# Variants of a minibinder against Armatimonas kynurenine formamidase

A loop tyrosine, flanked by a phenylalanine and a glycine, marked the site on kynurenine formamidase from Armatimonas against which a 70-residue helical minibinder was modelled. All structures were computed, and every statement about binding was a prediction drawn from the modelled interface, with nothing measured.

Target sequence: MSNLDIRDISYPLREGFPVWPGHEPVKLKIVKSHEAGDEVQVTDMAIGCHTGTHLDAPRHFVAGGGLVDKLDLNTLIGECTVVCYDGDGPLDKAWFEAQALPNPVTRLLLHCKIHDGKLDESRFFSNYVGITEDAAQYLVERGLKLIGTDYLSIGPFYGGNPETHRALLGPAVIIVEGLDLRGVAAGTYTLVCLPLSLPTDGAPCRAVLLPAGAL

Starting binder sequence: GLRKIILTAKEMYAVGDIHDLWSDEEYEMFMKFASEHPNADSMTLTFWFIVQELGVSEKDLREQIKKKMQ

The predicted pose of the binder on its target:
């Protein structure tokens, strides 16, 4: 077996990691440490389910919708398409229609250049790129099962954020947010995106890309 | 709770430009205000932050938005 060419597309979590306005901050508390003379190192963690690199389950916007621990793992592992966007306005239906997307476009990741490194900063960046409701509807019609973005929300900060989430989560499309796609070119890859097994509306995950066809 | 505000996305982004919500002092005030109003949508939150915490009357803020959009 040769070494796999694995690209980690997750942000390292840290205290001070940007959060959605009003969400609880990341807390990492060392409660026992070698430096303090303890025989073990123990850290307690507190993190919101929609913080850092994470995924949204249908329950996030759909009453009675599925929870993270019941997500179909076959959706979370498989071939994905990465598209790149150099602009700063919201991505609408017309933009996606102009892309050479596969049919179906089962797993789609959005690499928005304006987001590169933004989650290494200390502040929430409200001018992030989201997709519009009509774009979400178009992608669902094209067979979408998973969509990922490289900031903290798939929907714009102003204007239609809940509508975009509902258009995706209503038909049970999984949303991945907070991806680190720096250096990832447009193309085809194999995604592995596995959350903590939590009975919750979202969960932190570790996301990686492998070469196309690797699994 | 905060009274719901309905504006276009362009109008709300213009509000951010007018009031520089991202200066160090105003950013921290905004994040604190957001934590106090967890059920407010982003438009409602931003509008009332400017009115209540930055002391811009609702009338004045709406006039500023109109001028910016001209």
């Amino acid at each position: 077996m040769s070494n796999l060419d694995i690209r980690d597309i997750s942000y390292p979590l840290r205290e001070g990691f940007p959060v959605w306005p009003g969400h609880e901050p990341v807390k990492l508390k060392i409660v026992k440490s070698h430096e303090a003379g303890d025989e073990v190192q123990v850290t307690d963690m507190a993190i919101g389910c929609h913080t850092g690199t994470h995924l949204d389950a249908p329950r996030h916007f759909v009453a009675g919708g599925g929870l993270v621990d019941k997500l179909d793992l076959n959706t979370l592992i498989g071939e994905c398409t990465v598209v790149c966007y150099d602009g700063d306005g919201p991505l609408d239906k017309a933009w996606f229609e102009a892309q050479a997307l596969p049919n179906p476009v089962t797993r789609l990741l959005l690499h928005c250049k304006i987001h590169d490194g933004k989650l290494d900063e200390s502040r929430f960046f409200s001018n992030y790129v989201g997709i519009t409701e009509d774009a979400a509807q178009y992608l669902v019609e094209r067979g979408l099962k998973l969509i990922g973005t490289d900031y903290l929300s798939i929907g714009p900060f102003y204007g239609g954020n809940p509508e975009t989430h509902r258009a995706l989560l209503g038909p049970a499309v999984i949303i991945v947010e907070g991806l680190d796609l720096r250096g990832v070119a447009a193309g085809t890859y194999t995604l592995v995106c596995l959350p903590l097994s939590l009975p919750t509306d979202g969960a932190p995950c570790r996301a990686v890309l492998l070469p196309a066809g690797a699994l | 709770g905060l009274r719901k505000i309905i504006l276009t996305a362009k109008e709300m982004y213009a509000v951010g430009d007018i009031h520089d919500l991202w200066s160090d002092e105003e950013y921290e005030m905004f994040m604190k205000f957001a934590s106090e109003h967890p059920n407010a949508d982003s438009m409602t939150l931003t509008f009332w932050f400017i009115v209540q915490e930055l002391g811009v009357s609702e009338k004045d803020l709406r006039e500023q938005i109109k001028k910016k959009m001209q």

In the starting model, binder M12, S42 and M43 gathered around that tyrosine, target Y158. Binder F30, M31 and A34 lay against target P21, while binder W22, D24 and Y27 met target R123. This design served as the first running best, and each variant was built on the running best and compared with it.

(1) The first variant combined Y to F at position 27 with M to Q at position 43. Y27, in helix 2, had rested against target R123 and F124 and hydrogen-bonded to the F124 backbone; M43, in helix 3, had touched target Y158. The pair was predicted to diminish binding. No reliable pose emerged, and the effects of the replacements could not be separated.

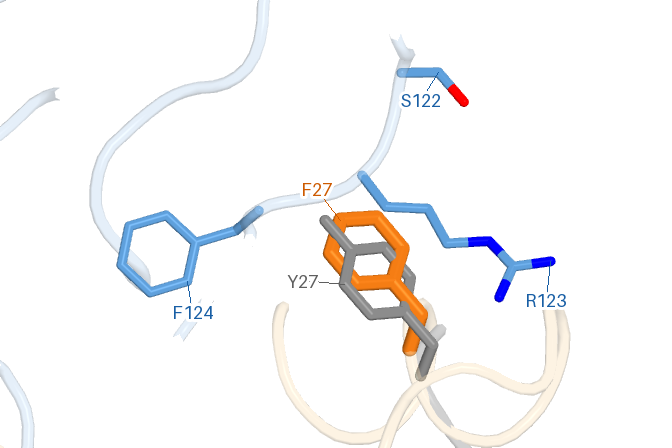
Y to F at position 27, with the old side chain in gray, the new one in orange and target S122, R123 and F124 in blue. Dashes in these pictures mark polar contacts in a single prediction; the text counts only contacts that most of the models share.

(2) Y to F at position 27 was then made alone, removing the hydroxyl from the ring beside target R123 and F124. This replacement was predicted to diminish binding. The binder could not be placed with confidence, but loss of the hydrogen bond to the F124 backbone was a likely cause.

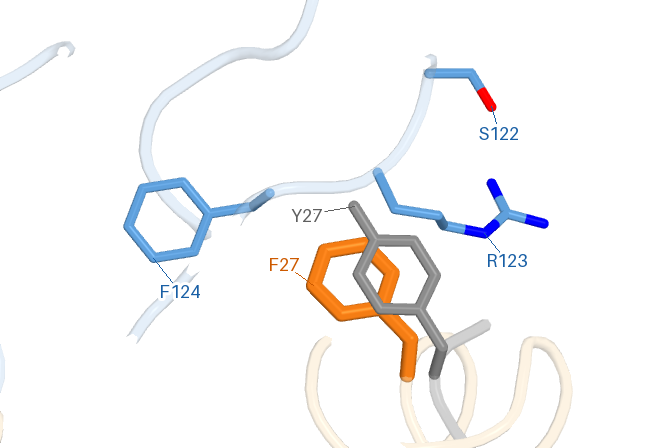
Y to F at position 27, beside target S122, R123 and F124.

(3) S to M at position 23 accompanied F to V at position 30. S23, in a binder loop, had grazed target R123, and F30, in helix 2, had leaned on target P21. Together they were predicted to diminish binding sharply, and the pose was uncertain. Aromatic rings pack well against proline, which the shorter valine may have failed to reach, although position 23 could also have contributed.

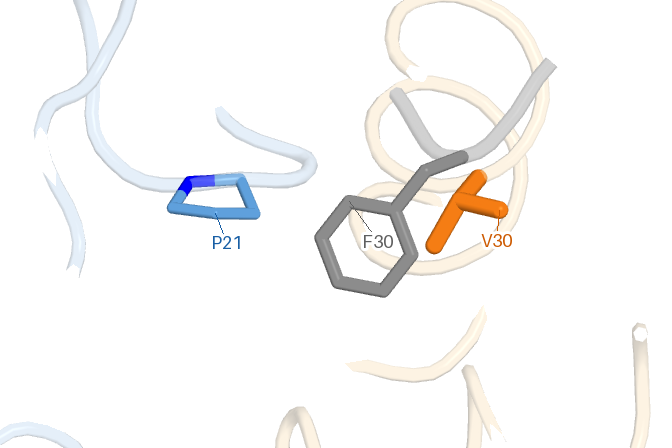
F to V at position 30 near target P21, with the variant laid onto the earlier design's pose.

(4) M to L at position 31, in helix 2, was paired with M to Q at position 43. These methionines had contacted target P21 and Y158, respectively. Diminished binding was predicted, with no dependable pose. Branched leucine may have fitted the proline less well, or polar glutamine may have given up nonpolar contact with the tyrosine.

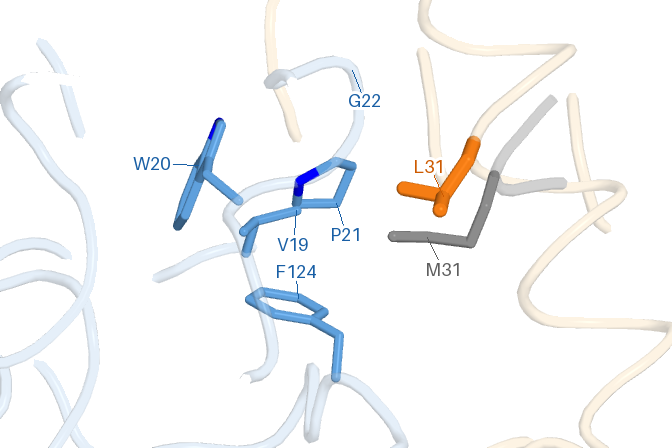
M to L at position 31, among target V19, W20, P21, G22 and F124.

(5) Y to I at position 27 put a branched aliphatic side chain where tyrosine had met target R123 and F124. The replacement was predicted to diminish binding greatly, and the model gave no trustworthy placement. The penalty exceeded that of phenylalanine on the same background, suggesting that the flat ring mattered as well as its hydroxyl.

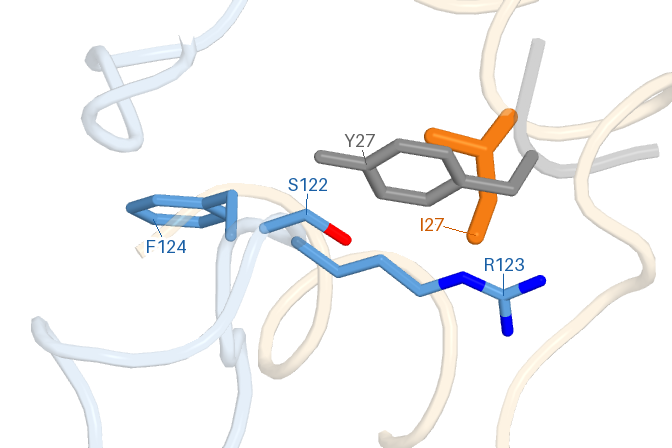
Y to I at position 27 near target S122, R123 and F124, with the variant superimposed on the earlier design's pose.

(6) W to L at position 22, in the loop, came with D to S at position 24, in helix 2. Binder W22 had hydrogen-bonded through its backbone to target R123, and D24 had formed a salt bridge with the same arginine. The combination was predicted to boost binding and became the running best. L22 kept the backbone bond, whereas S24 made no lasting target contact. The salt bridge thus appeared dispensable, but the contacts did not explain the gain.

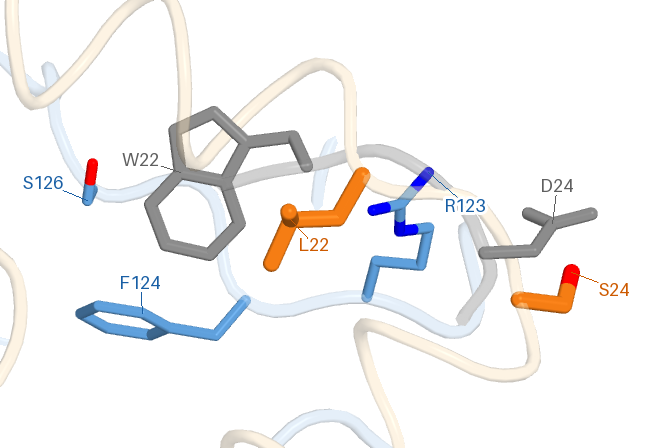
W to L at position 22 and D to S at position 24, with target R123, F124 and S126.

(7) M to E at position 43 introduced a carboxylate where methionine had lain against target Y158. This single replacement was predicted to boost binding strongly and was carried forward. E43 still touched Y158 and added a hydrogen bond to the backbone of target G159. Glutamate probably suited the spot because its methylene groups could lie along the ring while its tip reached a backbone amide left accessible by glycine.

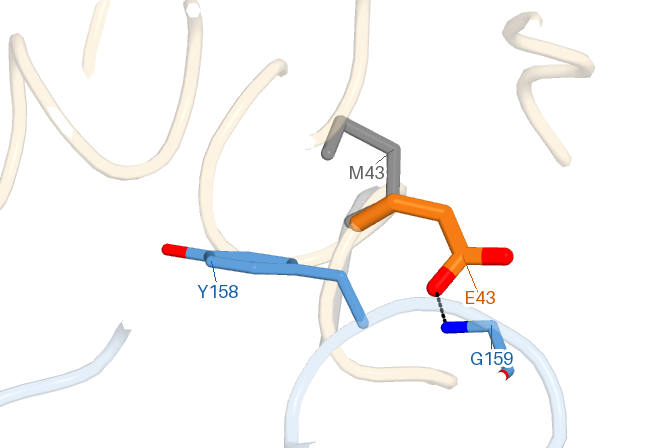
M to E at position 43, next to target Y158 and G159.

(8) The next variant carried M to F at position 12 and S to N at position 42. M12, in helix 1, had touched target Y158; S42, in helix 3, had nestled against target F157 and Y158 and hydrogen-bonded to the F157 backbone. Predicted binding diminished steeply, and no pose was convincing. Either bulkier side chain may have crowded this target loop.

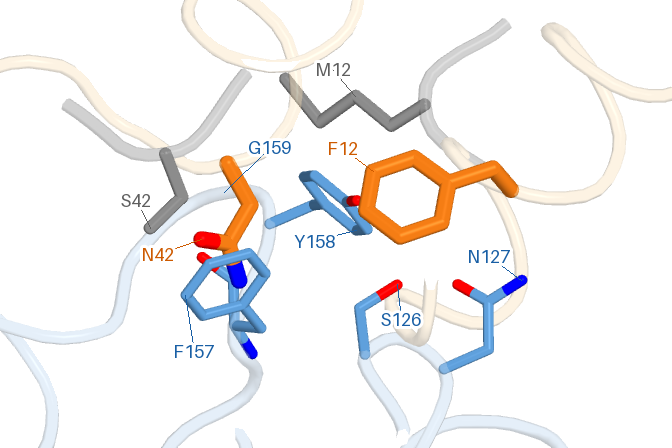
S to N at position 42 and M to F at position 12 near target F157, Y158 and G159, with the variant laid onto the earlier design's pose.

(9) S to I at position 42 was combined with E to Y at position 43. Both old residues had touched target Y158, and they had hydrogen-bonded to the target backbone at F157 and G159, respectively. These replacements were predicted to diminish binding severely, leaving the binder's placement unresolved. Isoleucine lacks serine's hydroxyl and tyrosine lacks glutamate's carboxylate, so either bond may have been lost.

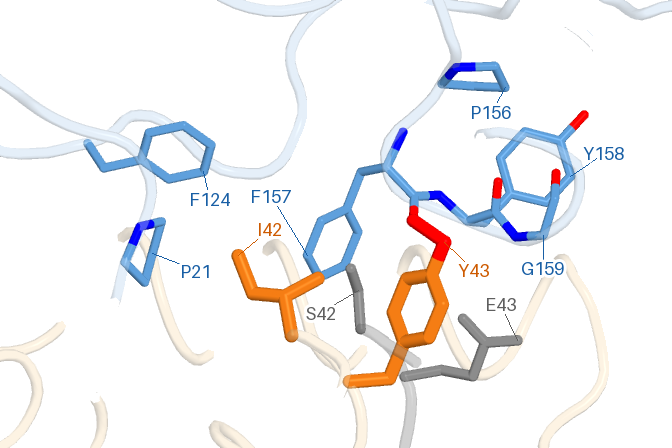
S to I at position 42 and E to Y at position 43, facing target P156, F157, Y158 and G159.

(10) In helix 1, M to I at position 12 was made alongside Y to T at position 13. M12 had contacted target Y158, and Y13 target N127. Much diminished binding was predicted, without a reliable pose. Both new residues are shorter and β-branched, which could have reduced their reach or unsettled the helix.

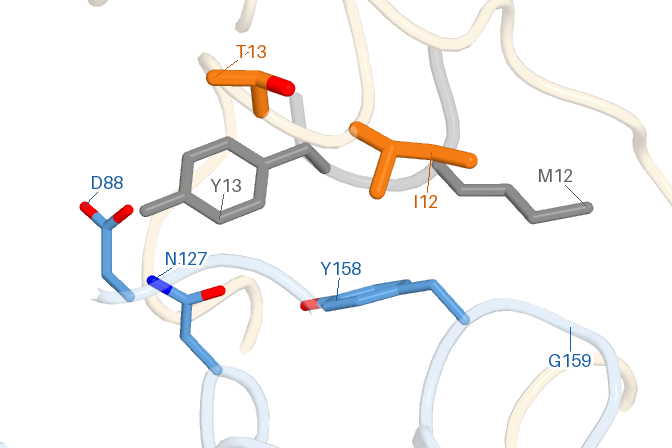
Y to T at position 13 and M to I at position 12, with target D88, N127, Y158 and G159.

(11) Y to F at position 27 was repeated on the current running best, where Y27 lay against target R123 and hydrogen-bonded to the backbone of target F124. Here it was predicted to diminish binding greatly. F27 contacted both residues but made no hydrogen bond, and binder Y13 lost its contact with target N127. Because the ring still packed, the result pointed to the hydroxyl as an important anchor.

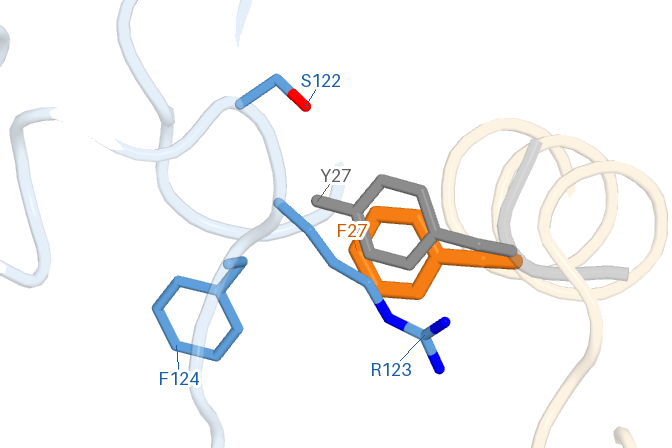
Y to F at position 27, shown with target S122, R123 and F124.

(12) H to W at position 19, in helix 1, was joined by E to I at position 43. Binder H19 had touched and hydrogen-bonded to target S126, while E43 had engaged target Y158 and the G159 backbone. The pair was predicted to diminish binding substantially. W19 rested on target F124 and S126, and I43 on Y158, but neither kept its predecessor's hydrogen bond. Binder Y13 also parted from target N127, and Y158 lost its packing with binder S42 and its hydrogen bond with binder T46. Nonpolar contact apparently made a poor substitute for the polar links.

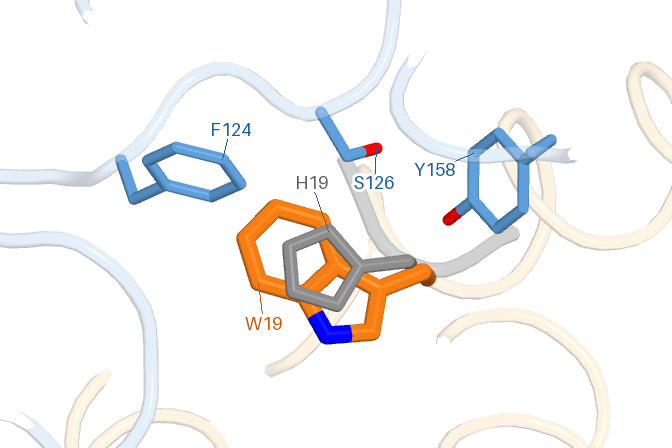
H to W at position 19, near target F124, S126 and Y158.

(13) M to S at position 31 and A to M at position 34 altered helix 2 residues that had both bordered target P21. The variant was predicted to diminish binding. S31 hydrogen-bonded to the backbone of target G22, and M34 reached target W20, P21 and F157; binder Y13 and F30 gained contact with target D88 and F157, respectively. However, the hydrogen bonds from binder Y27 to target F124 and from binder T46 to target Y158 disappeared, which may have outweighed the added packing.

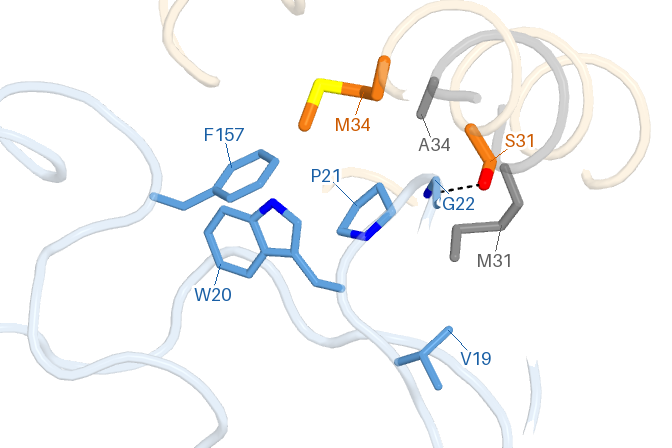
A to M at position 34 and M to S at position 31, around target V19, W20, P21, G22 and F157.

(14) D to I at position 17, in helix 1, was tested with S to M at position 42. D17 had hydrogen-bonded to target N127, and S42 to the backbone of target F157 while touching F157 and Y158. Binding was predicted to diminish by a wide margin. I17 only brushed N127, M42 settled against target W20 and F157, and binder T46 lost its bond to Y158. The missing hydrogen bonds were a plausible cause, though neither replacement was isolated.

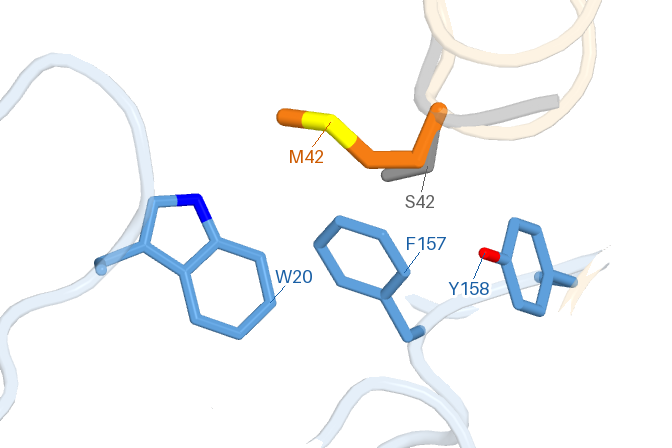
S to M at position 42, beside target W20, F157 and Y158.

(15) F to A at position 30 reduced the side chain lying on target P21 to a methyl group. On its own, this was predicted to diminish binding sharply, and no credible pose was obtained. As with valine in variant 3, the missing ring may have been needed to cover the proline or to support the binder's own fold.

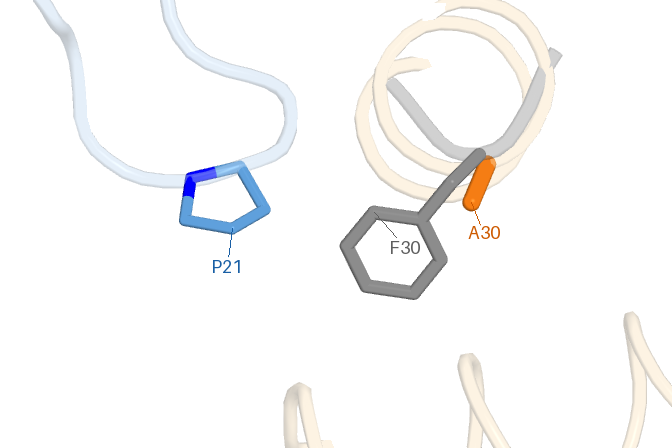
F to A at position 30 near target P21, with the variant overlaid on the earlier design's pose.

(16) Y to K at position 13 and L to M at position 21 both fell in helix 1. Binder Y13 had leaned on target N127, whereas L21 had no consistent target contact. The replacements were predicted to boost binding, and both entered the running best. K13 hydrogen-bonded through its backbone to N127, and M21 lightly touched target R123. Lysine may also have complemented the charge of nearby target D88, but neither replacement could be credited alone.

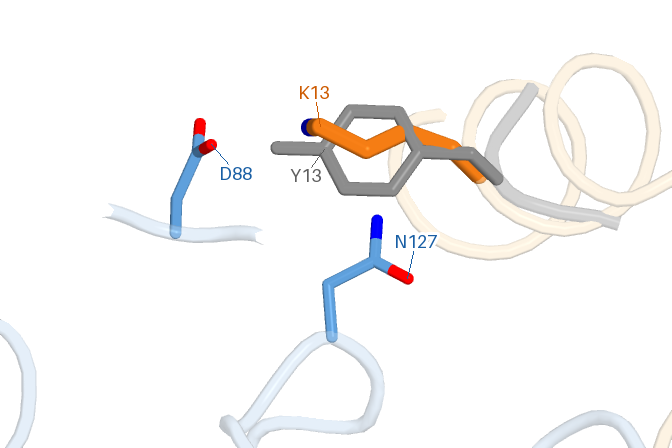
Y to K at position 13, with target D88 and N127.

(17) S to K at position 35 lengthened a helix 2 side chain that had sat against target G22. It was predicted to leave binding essentially unchanged and was not retained. K35 formed a salt bridge with target E24, and binder K13 gained one with target D88. The cost of desolvating and ordering flexible charged groups may have cancelled their attraction.

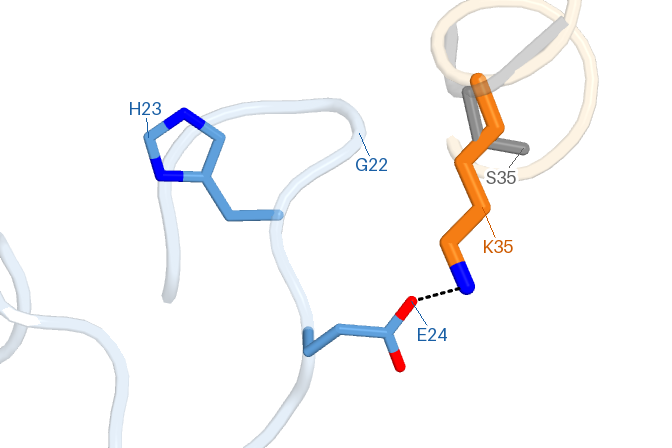
S to K at position 35, near target G22, H23 and E24.

(18) L to A at position 22 was coupled with E to D at position 43. The backbone of binder L22 had hydrogen-bonded to target R123, and E43 to the backbone of target G159. Shortening both side chains was predicted to diminish binding greatly. Those bonds survived, and binder A9 and F30 gained contact with target G159 and F157, respectively. Yet binder K13 and D17 lost their hydrogen bonds to target N127, as did binder H19 to target S126. The shorter aspartate may have drawn the binder toward G159 at the expense of those bonds, although the alanine could also have shifted it.

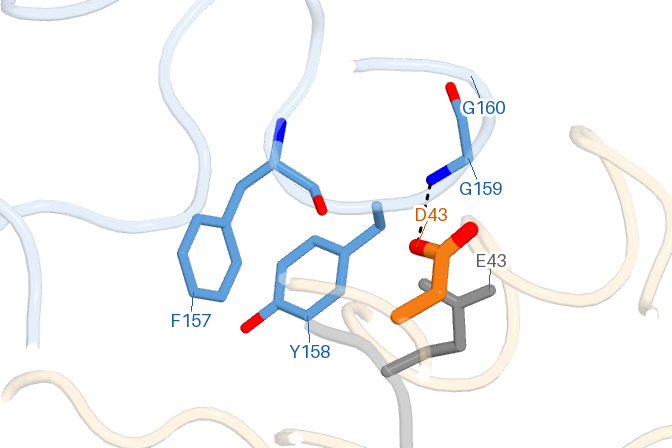
E to D at position 43, alongside target F157, Y158, G159 and G160.

Variant 16 was the best overall and was predicted to bind far better than the starting design. It carried Y to K at position 13, L to M at position 21, W to L at position 22, D to S at position 24 and M to E at position 43, and its interface was modelled with confidence.

Final binder sequence: GLRKIILTAKEMKAVGDIHDMLSSEEYEMFMKFASEHPNADSETLTFWFIVQELGVSEKDLREQIKKKMQ

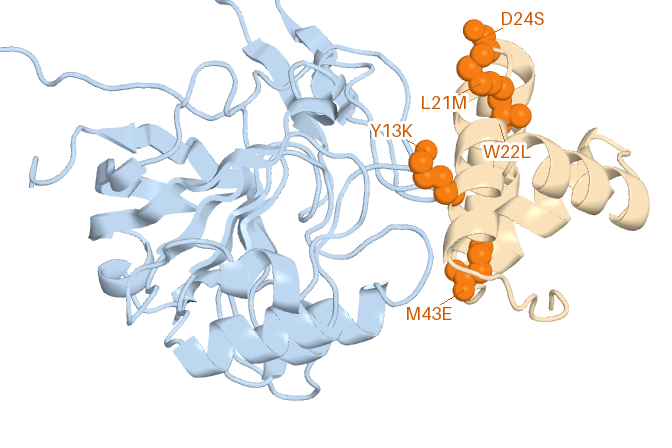
The whole final complex, with the target in pale blue, the binder in pale orange and the side chains that differ from the start as orange spheres.

Against this site of loops, the predictions favored a binder that combined close packing with hydrogen bonds to the target backbone. Single replacements gave the clearest evidence: glutamate at position 43 to reach target G159, tyrosine at position 27 to lie against target R123 and bond to the F124 backbone, and phenylalanine at position 30 to cover target P21.

Preferences elsewhere were less certain because they rested on paired replacements or on contacts alone. Around target F157 and Y158, the models favored a small hydroxyl-bearing serine at position 42 and a flexible methionine at position 12, supported by binder T46. Methionine at position 31 and alanine at position 34 completed the nonpolar surface over target P21. Target S126 and N127 were met by the polar side chains of binder D17, H19 and D20 and the backbone of binder K13 and G16.

Salt bridges from positions 24 and 35 offered no evident predicted advantage. The predictions disfavored removing the hydroxyl at position 27 or the ring at position 30, and they went against every variant that enlarged position 42 or traded a hydrogen-bonding side chain for nonpolar bulk.